# Mutating a minibinder against a Haloarculaceae NUDIX domain-containing protein

Target sequence: MTASDSRPASGPGPIYDPESLRDSDDVPFHEDTETVDETTLDRLEAMDDMAPVGVTDEDDETLVMQVTETCDWKIPAASVGPDDDFAATARRWVETNAGVAVELTAVEGVWRFEARSADSDRTAERYFVVFAASPAESRNADGEAVDIGWFTDLPADAVAVPGTDLFFD

Starting binder, 66 residues: MKEEKKEKKKEEIKKIKEEMKEELEEIRKEFRSKREKDGFAGFIYKMFEFFVIDKKLEKIKKVLSQ

Predicted structure:
């Protein structure tokens, strides 16, 4: 059993339920609650959980993307369906939308957001699982749907989502 | 012919991106002050935009596949 005690350098495995990471010593688990109006609750219930991905290369530059010239730059963030693997979905999202093959290297954290209605007993919750990743090959701009860029500092007109600050100076 | 198909796909993708821009601007106006909050409190309102982006990207990928 000696080989099983060694922690190989490997990325995260499948993640179907972010609550399973609550028991992990390796992954920060963050919770936050906000009182919101009913319209915000409706939108939260209509969206998916998500997986932001910080893709950082050997030069310490991180991938951002822009879908239109007037959209703000942001790190990739995948929508994850209720039965889907967060890790596989995040990897495929980056590969298909940014054109960059990646290896996930870590789960940087899980954020659980709970919204409570100001006007009723309604609540909604959303999970965000933030991954770190590395390009599996040389960087390139193979994706046809979006513009990508690699930066050490977050561009001034970028949108920061949870986890964004983990990947920029 | 190959160039014609590529040019037609670029035009279709451009139209999808313009539709996305309009939808994002509507969401941003609706939640402008909330979206600008620092830290996690503002994050949620930005994620509504990501849902629109994801739906439009699915549409763009269909164009590119055919």
């Amino acid at each position: 059993m000696t080989a099983s005690d060694s922690r190989p350098a490997s990325g995260p495995g499948p993640i179907y339920d972010p609550e399973s990471l609550r028991d992990s010593d390796d992954v920060p688990f963050h919770e936050d609650t906000e009182t919101v109006d009913e319209t915000t609750l409706d939108r939260l219930e209509a969206m998916d959980d998500m997986a932001p991905v910080g893709v950082t290369d050997e030069d310490d530059e991180t991938l951002v993307m822009q879908v239109t010239e007037t959209c703000d730059w942001k790190i990739p963030a995948a929508s994850v369906g209720p039965d889907d693997d967060f890790a596989a979905t995040a990897r495929r999202w980056v590969e298909t939308n940014a054109g960059v093959a990646v290896e996930l290297t870590a789960v940087e954290g899980v954020w659980r957001f709970e919204a409570r209605s100001a006007d009723s007993d309604r609540t909604a919750e959303r999970y965000f699982v933030v991954f770190a990743a590395s390009p599996a090959e040389s960087r390139n701009a193979d994706g046809e749907a979006v513009d990508i860029g690699w930066f050490t500092d977050l561009p001034a007109d970028a949108v920061a989502v949870p986890g964004t600050d983990l990947f920029f100076d | 012919m190959k160039e014609e198909k590529k040019e037609k796909k670029k035009e279709e993708i451009k139209k999808i991106k313009e539709e996305m821009k309009e939808e994002l601007e509507e969401i941003r106006k609706e939640f402008r002050s909330k979206r600008e909050k620092d830290g996690f409190a503002g994050f949620i309102y930005k994620m509504f935009e990501f849902f629109v982006i994801d739906k439009k990207l699915e549409k763009i990928k269909k164009v590119l596949s055919q």

The binder's second helix lay across a hydrophobic surface that included target Leu44, Met47, Phe113, Phe128 and Val161. Its first helix reached target Arg43, Val67 and Thr70. All structures and binding effects were computed, not measured. Each trial mutated the best design so far, called the reference.

## Trial 1: E30D, F43M, K61Q

What these mutations did was sharply reduce predicted binding. In the starting binder, Glu30 formed a salt bridge with target Arg43, Phe43 lay against target Phe128, Val161 and Pro162, and Lys61 grazed target Thr96 and Asn97. The variant could not be placed reliably, so no new contacts explained the loss. The starting design remained the reference.

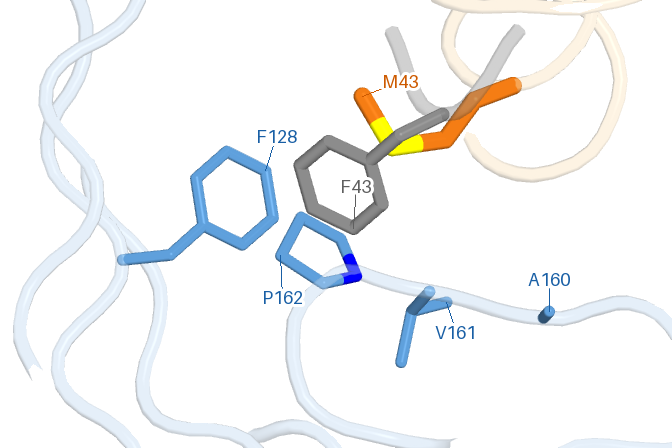
F43M near target Phe128, Ala160, Val161 and Pro162, with the old side chain gray, the new one orange and target residues blue. Only one of the repeated predictions is pictured each time, with dashes for its possible hydrogen bonds; the description keeps to bonds found in a majority of the models.

## Trial 2: F40K, F43K

The takeaway for this pair was that predicted binding held about steady. Binder Phe40 had touched target Asp32 and Phe113, while Lys40 found no lasting partner. Binder Lys43 took over those contacts, forming a salt bridge with target Asp32 and a backbone hydrogen bond to target Glu34. This may have offset the loss of both rings. The reference was unchanged.

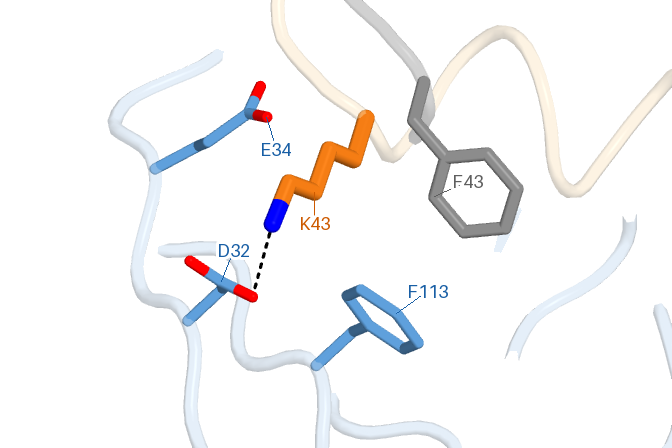
F43K near target Asp32, Glu34 and Phe113, with the old binder laid onto the new pose.

## Trial 3: I44A, F51W

These mutations raised the binder's predicted affinity. On helix 2, Phe51 had touched only target Met47. Trp51 spread across target Ala46, Met47, Asp48 and Met50 and hydrogen-bonded to Asp48. Binder Ala44 kept target Leu44 but lost Phe113. The broad indole, with its NH donor, was the likelier source of the gain, though it was not tested alone. Both mutations were carried forward.

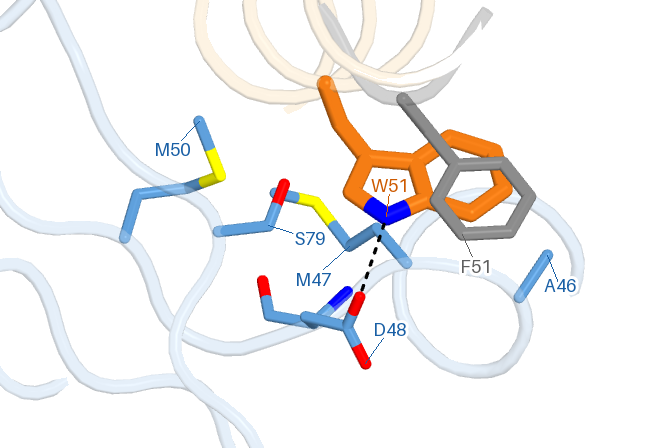
F51W near target Ala46, Met47, Asp48, Met50 and Ser79.

## Trial 4: K6R, K46H, F50A

This variant was predicted to bind worse and was dropped. Binder Phe50 had rested on target Lys74, Ala77, Val159 and Val161, whereas Ala50 only brushed target Met50 and Ala77. Binder His46 drew closer to target Val159 and Val161, apparently without making up for the missing ring. Binder position 6 had no stable contact before or after.

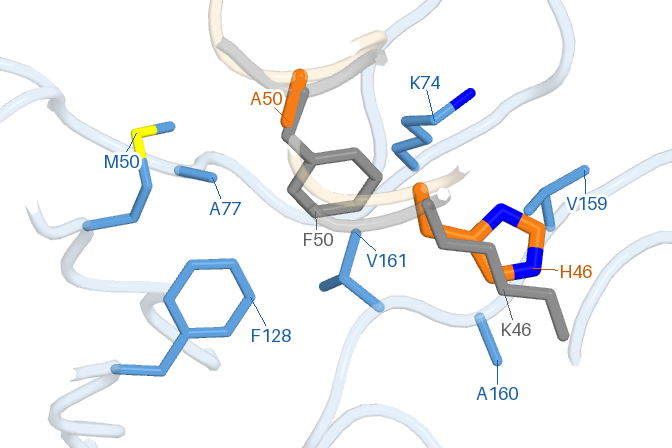
F50A and K46H near target Met50, Lys74, Ala77, Val159 and Val161.

## Trial 5: E30P, F40W, F48V

Under these mutations, the modelled interface became much weaker. Binder Pro30 lost the salt bridge to target Arg43, and proline may also have strained helix 1. Binder Phe40 had covered a broad patch including target Asp32, Val36 and Phe113, but Trp40 merely skimmed target Glu34. Binder Val48 kept target Arg43 and traded Met47 for Leu44. None of the changes was kept.

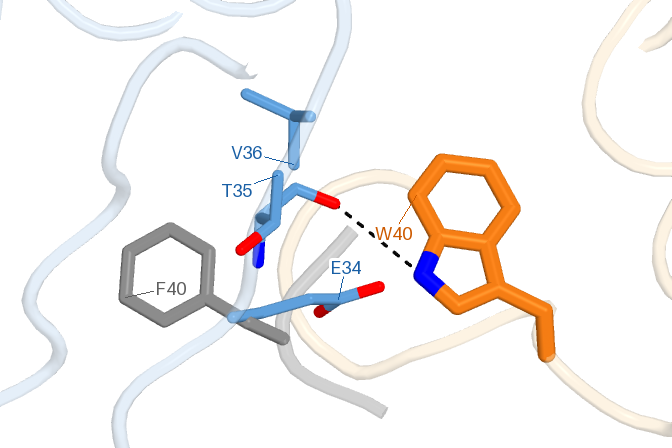
F40W near target Glu34, Thr35 and Val36, with the old binder laid onto the new pose.

## Trial 6: A44I, I53E

What this pair did was boost predicted binding. Binder Ala44 had reached only target Leu44, and the restored isoleucine added target Phe113, Arg126 and Phe128. Binder Ile53 had leaned on target Lys74, whereas Glu53 formed a salt bridge with it and touched target Val67 and Cys71. The pose shifted, and binder Arg35 paired with target Asp72. Fuller packing and complementary charge could both have helped. This became the reference.

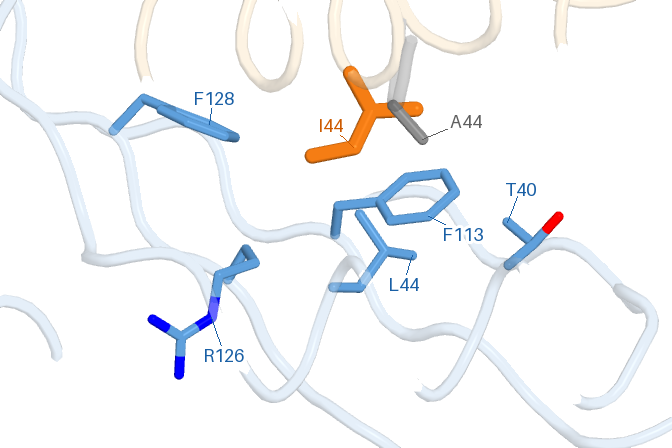
A44I near target Thr40, Leu44, Phe113, Arg126 and Phe128.

## Trial 7: L24P, F43V

The takeaway here was that computed binding deteriorated. Binder Pro24 lost leucine's faint contact with target Cys71. Binder Val43 kept target Pro162 but exchanged Ala160 and Val161 for Phe113. The binder moved, and its Arg28 and Glu30 lost their salt bridges, possibly because proline disturbed helix 1. The reference stood.

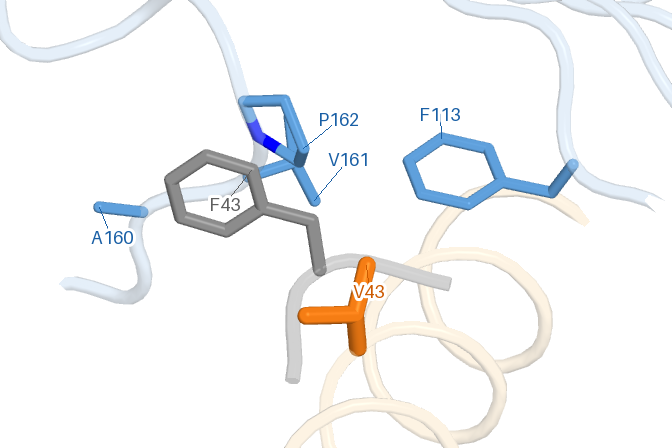
F43V near target Phe113, Ala160, Val161 and Pro162.

## Trial 8: F31Y, K46L, F48Q

These mutations greatly lowered the binder's predicted affinity. Binder Phe31 had lain against target Arg43, but Tyr31 held no stable contact. Binder Gln48 hydrogen-bonded to the backbone of target Arg43 while losing Met47, perhaps a poor trade beside a nonpolar side chain. Binder Leu46 settled on target Val159, which lysine had only grazed. The variant was discarded.

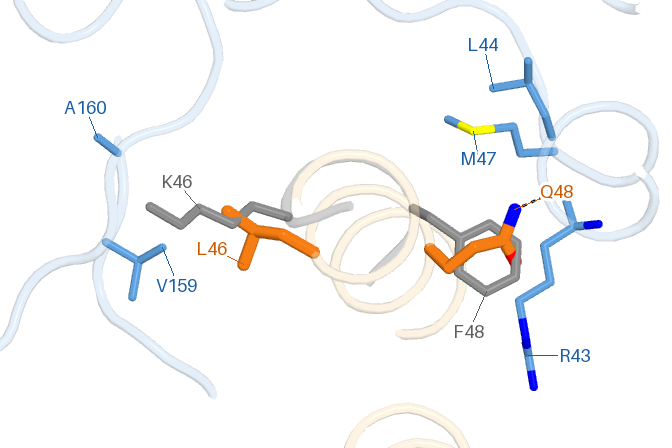
F48Q and K46L near target Arg43, Leu44, Met47, Val159 and Ala160.

## Trial 9: F40R, F43Y

This variant was expected to bind far worse and was dropped. Binder Phe40 had covered target Glu31, Asp32, Trp111, Arg112 and Phe113, while Arg40 engaged nothing steadily. Binder Tyr43 left target Ala160 and Val161 for Phe113. A flexible, charged side chain probably suited that strand surface poorly, and tyrosine lacked the salt bridge that binder Lys43 had supplied in trial 2.

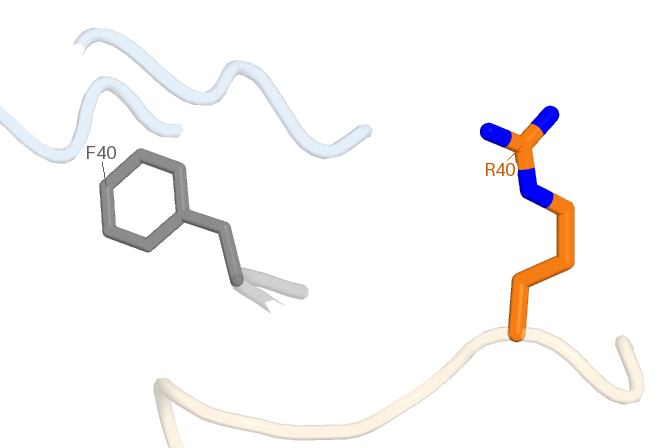
F40R, with the old binder laid onto the new pose and no target residue close enough to draw.

## Trial 10: K37Y, K46F

Under this pair, the predicted interface became far weaker. Lys37, in the binder's loop, had formed a salt bridge with target Glu34, and neutral Tyr37 found no partner. Binder Phe46 gained packing against target Val159 and Val161, but binder Arg35 parted from target Asp72. The lost charge pairs may have outweighed the added nonpolar contact. Neither mutation was retained.

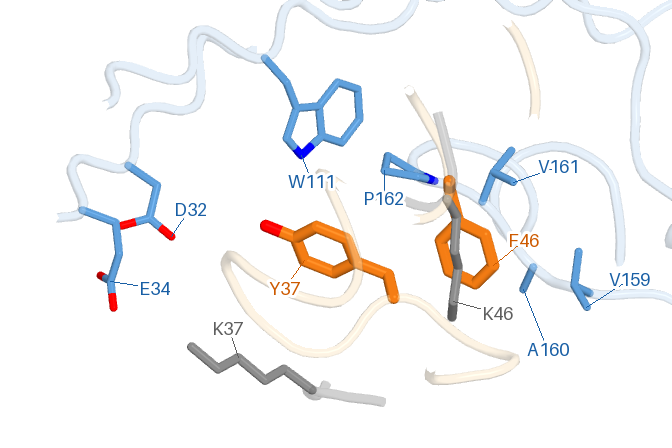
K46F and K37Y near target Asp32, Glu34, Trp111, Val159 and Val161.

## Trial 11: F40K, W51Y

What these mutations did was reduce modelled binding. Binder Lys40 again left the strand surface. Binder Tyr51 kept target Met47 and Asp48 and reached Ser79, but lost target Ala46, Met50 and the hydrogen bond to Asp48. Tyrosine seemed an incomplete substitute for tryptophan, although either mutation could have caused the decline. The reference stayed.

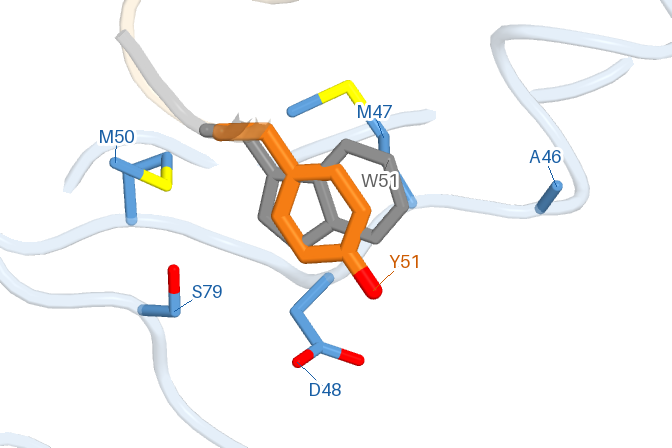
W51Y near target Ala46, Met47, Asp48, Met50 and Ser79.

## Trial 12: K46W, E49D

The takeaway for this pair was that predicted binding worsened. Binder Trp46 contacted target Lys74, Val159, Val161 and Pro162, where lysine had hardly engaged. Binder Asp49 gained a salt bridge to target Lys74 but remained near the like charge of target Asp72. These local gains did not explain the result, though elsewhere binder Lys34 and Lys37 lost polar contacts. The variant was set aside.

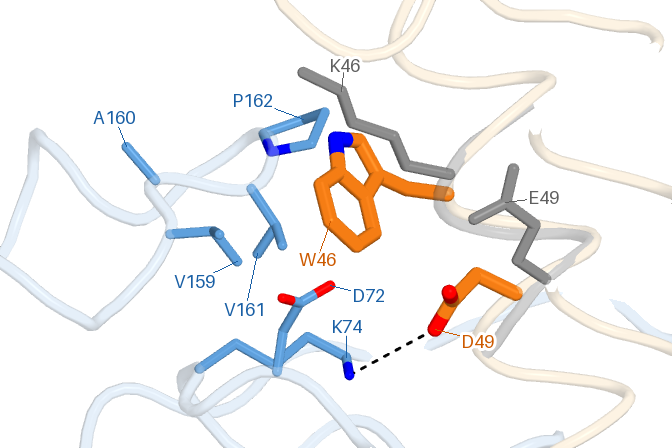
K46W and E49D near target Asp72, Lys74, Val159, Val161 and Pro162.

## Trial 13: R28K, F40K

These mutations steeply lowered the binder's computed affinity. Arg28, on helix 1, had formed a salt bridge with target Asp72, which the shorter Lys28 scarcely reached despite its equal charge. Binder Lys40 touched only target Glu34, giving up the aromatic patch. Binder Arg35 and Lys37 also lost their salt bridges, suggesting a wider disruption. The reference was unchanged.

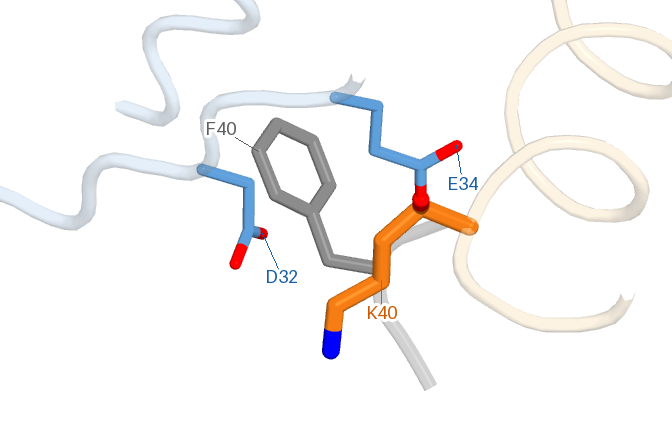
F40K near target Asp32 and Glu34, with the old binder laid onto the new pose.

## Trial 14: K2S, M20L, F48L

This variant was a keeper, predicted to bind better. Binder Leu48 preserved phenylalanine's contacts with target Arg43 and Met47, so a ring appeared unnecessary there. Binder Leu20 touched target Cys71, where methionine had touched Thr68, and binder position 2 still had no stable partner. These modest changes did not clearly explain the gain. All three mutations entered the reference.

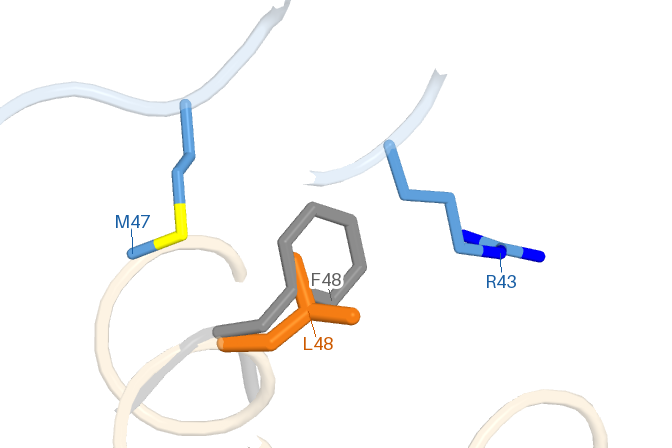
F48L near target Arg43 and Met47.

## Trial 15: F43E, K46H

Under this pair, the modelled interface became stronger. Binder Glu43 retained phenylalanine's contacts with target Val161 and Pro162 and added Ala160. Binder His46 stayed on target Val159 and gained a hydrogen bond to the backbone of Ala160. That bond may have helped, and His46 had not made it in trial 4, but neither mutation was isolated. Both were carried forward.

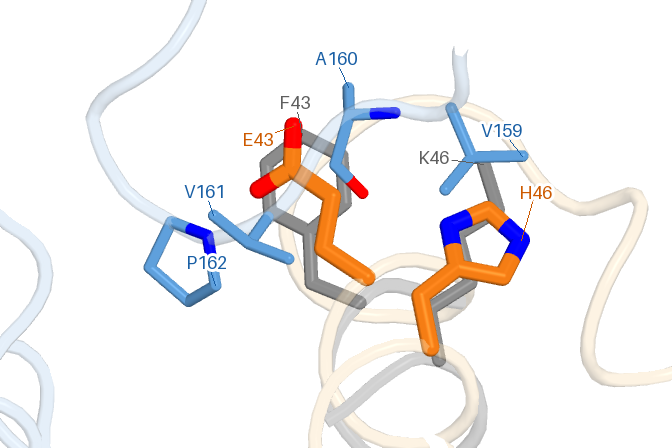
F43E and K46H near target Val159, Ala160, Val161 and Pro162.

## Trial 16: F50V, K61L

This variant was predicted to bind much worse and was dropped. Binder Phe50 had nestled among target Met50, Met65, Lys74, Pro76, Ala77 and Trp93, whereas Val50 only grazed Lys74. Binder Leu61 could not make lysine's hydrogen bond to target Asn97, and the pose shifted. Like alanine earlier, valine probably left the pocket underfilled.

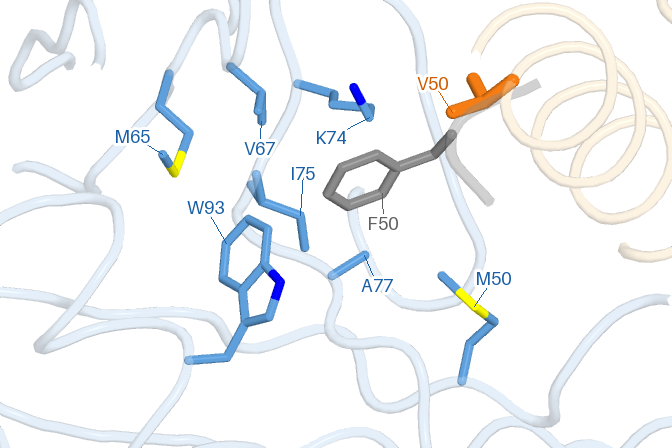
F50V near target Met50, Met65, Lys74, Ala77 and Trp93.

## The resulting design

The best design came from trial 15 and was predicted to bind far better than the start, with a confidently modelled interface. It carried K2S, M20L, F43E, K46H, F48L, F51W and I53E.

Final sequence: MSEEKKEKKKEEIKKIKEELKEELEEIRKEFRSKREKDGFAGEIYHMLEFWVEDKKLEKIKKVLSQ

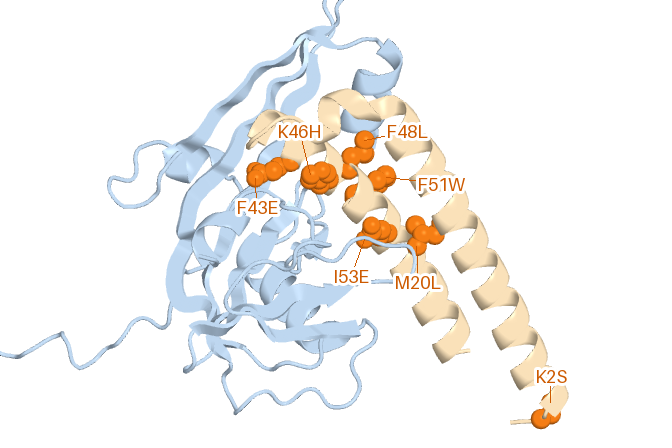
The final complex, with the target pale blue, the binder pale orange and side chains that differ from the start as orange spheres.

## What this target wants from a binder

Mutations always came in groups, so individual preferences remained inferences. The predictions favored a hydrophobic face on binder helix 2: Phe40 against target Trp111 and Phe113, Ile44 against target Leu44 and Phe128, Leu48 against target Arg43 and Met47, and Phe50 in the pocket by target Met65 and Trp93. Binder Trp51 combined broad packing with a hydrogen bond to target Asp48.

Around that face, they favored matched polar groups: binder Glu53 for target Lys74, binder Arg28 and Arg35 for target Asp72, binder Glu30 for target Arg43, binder Lys37 for target Glu34, and binder Lys61 for target Asn97. Binder Glu43 and His46 together suited the target loop from Val159 to Pro162.

They disfavored binders with proline in helix 1, small residues at position 50, valine or glutamine at 48, large nonpolar residues at 46, or broken peripheral salt bridges. Replacing binder Phe40 accompanied a predicted loss every time except when Lys43 took over its contacts.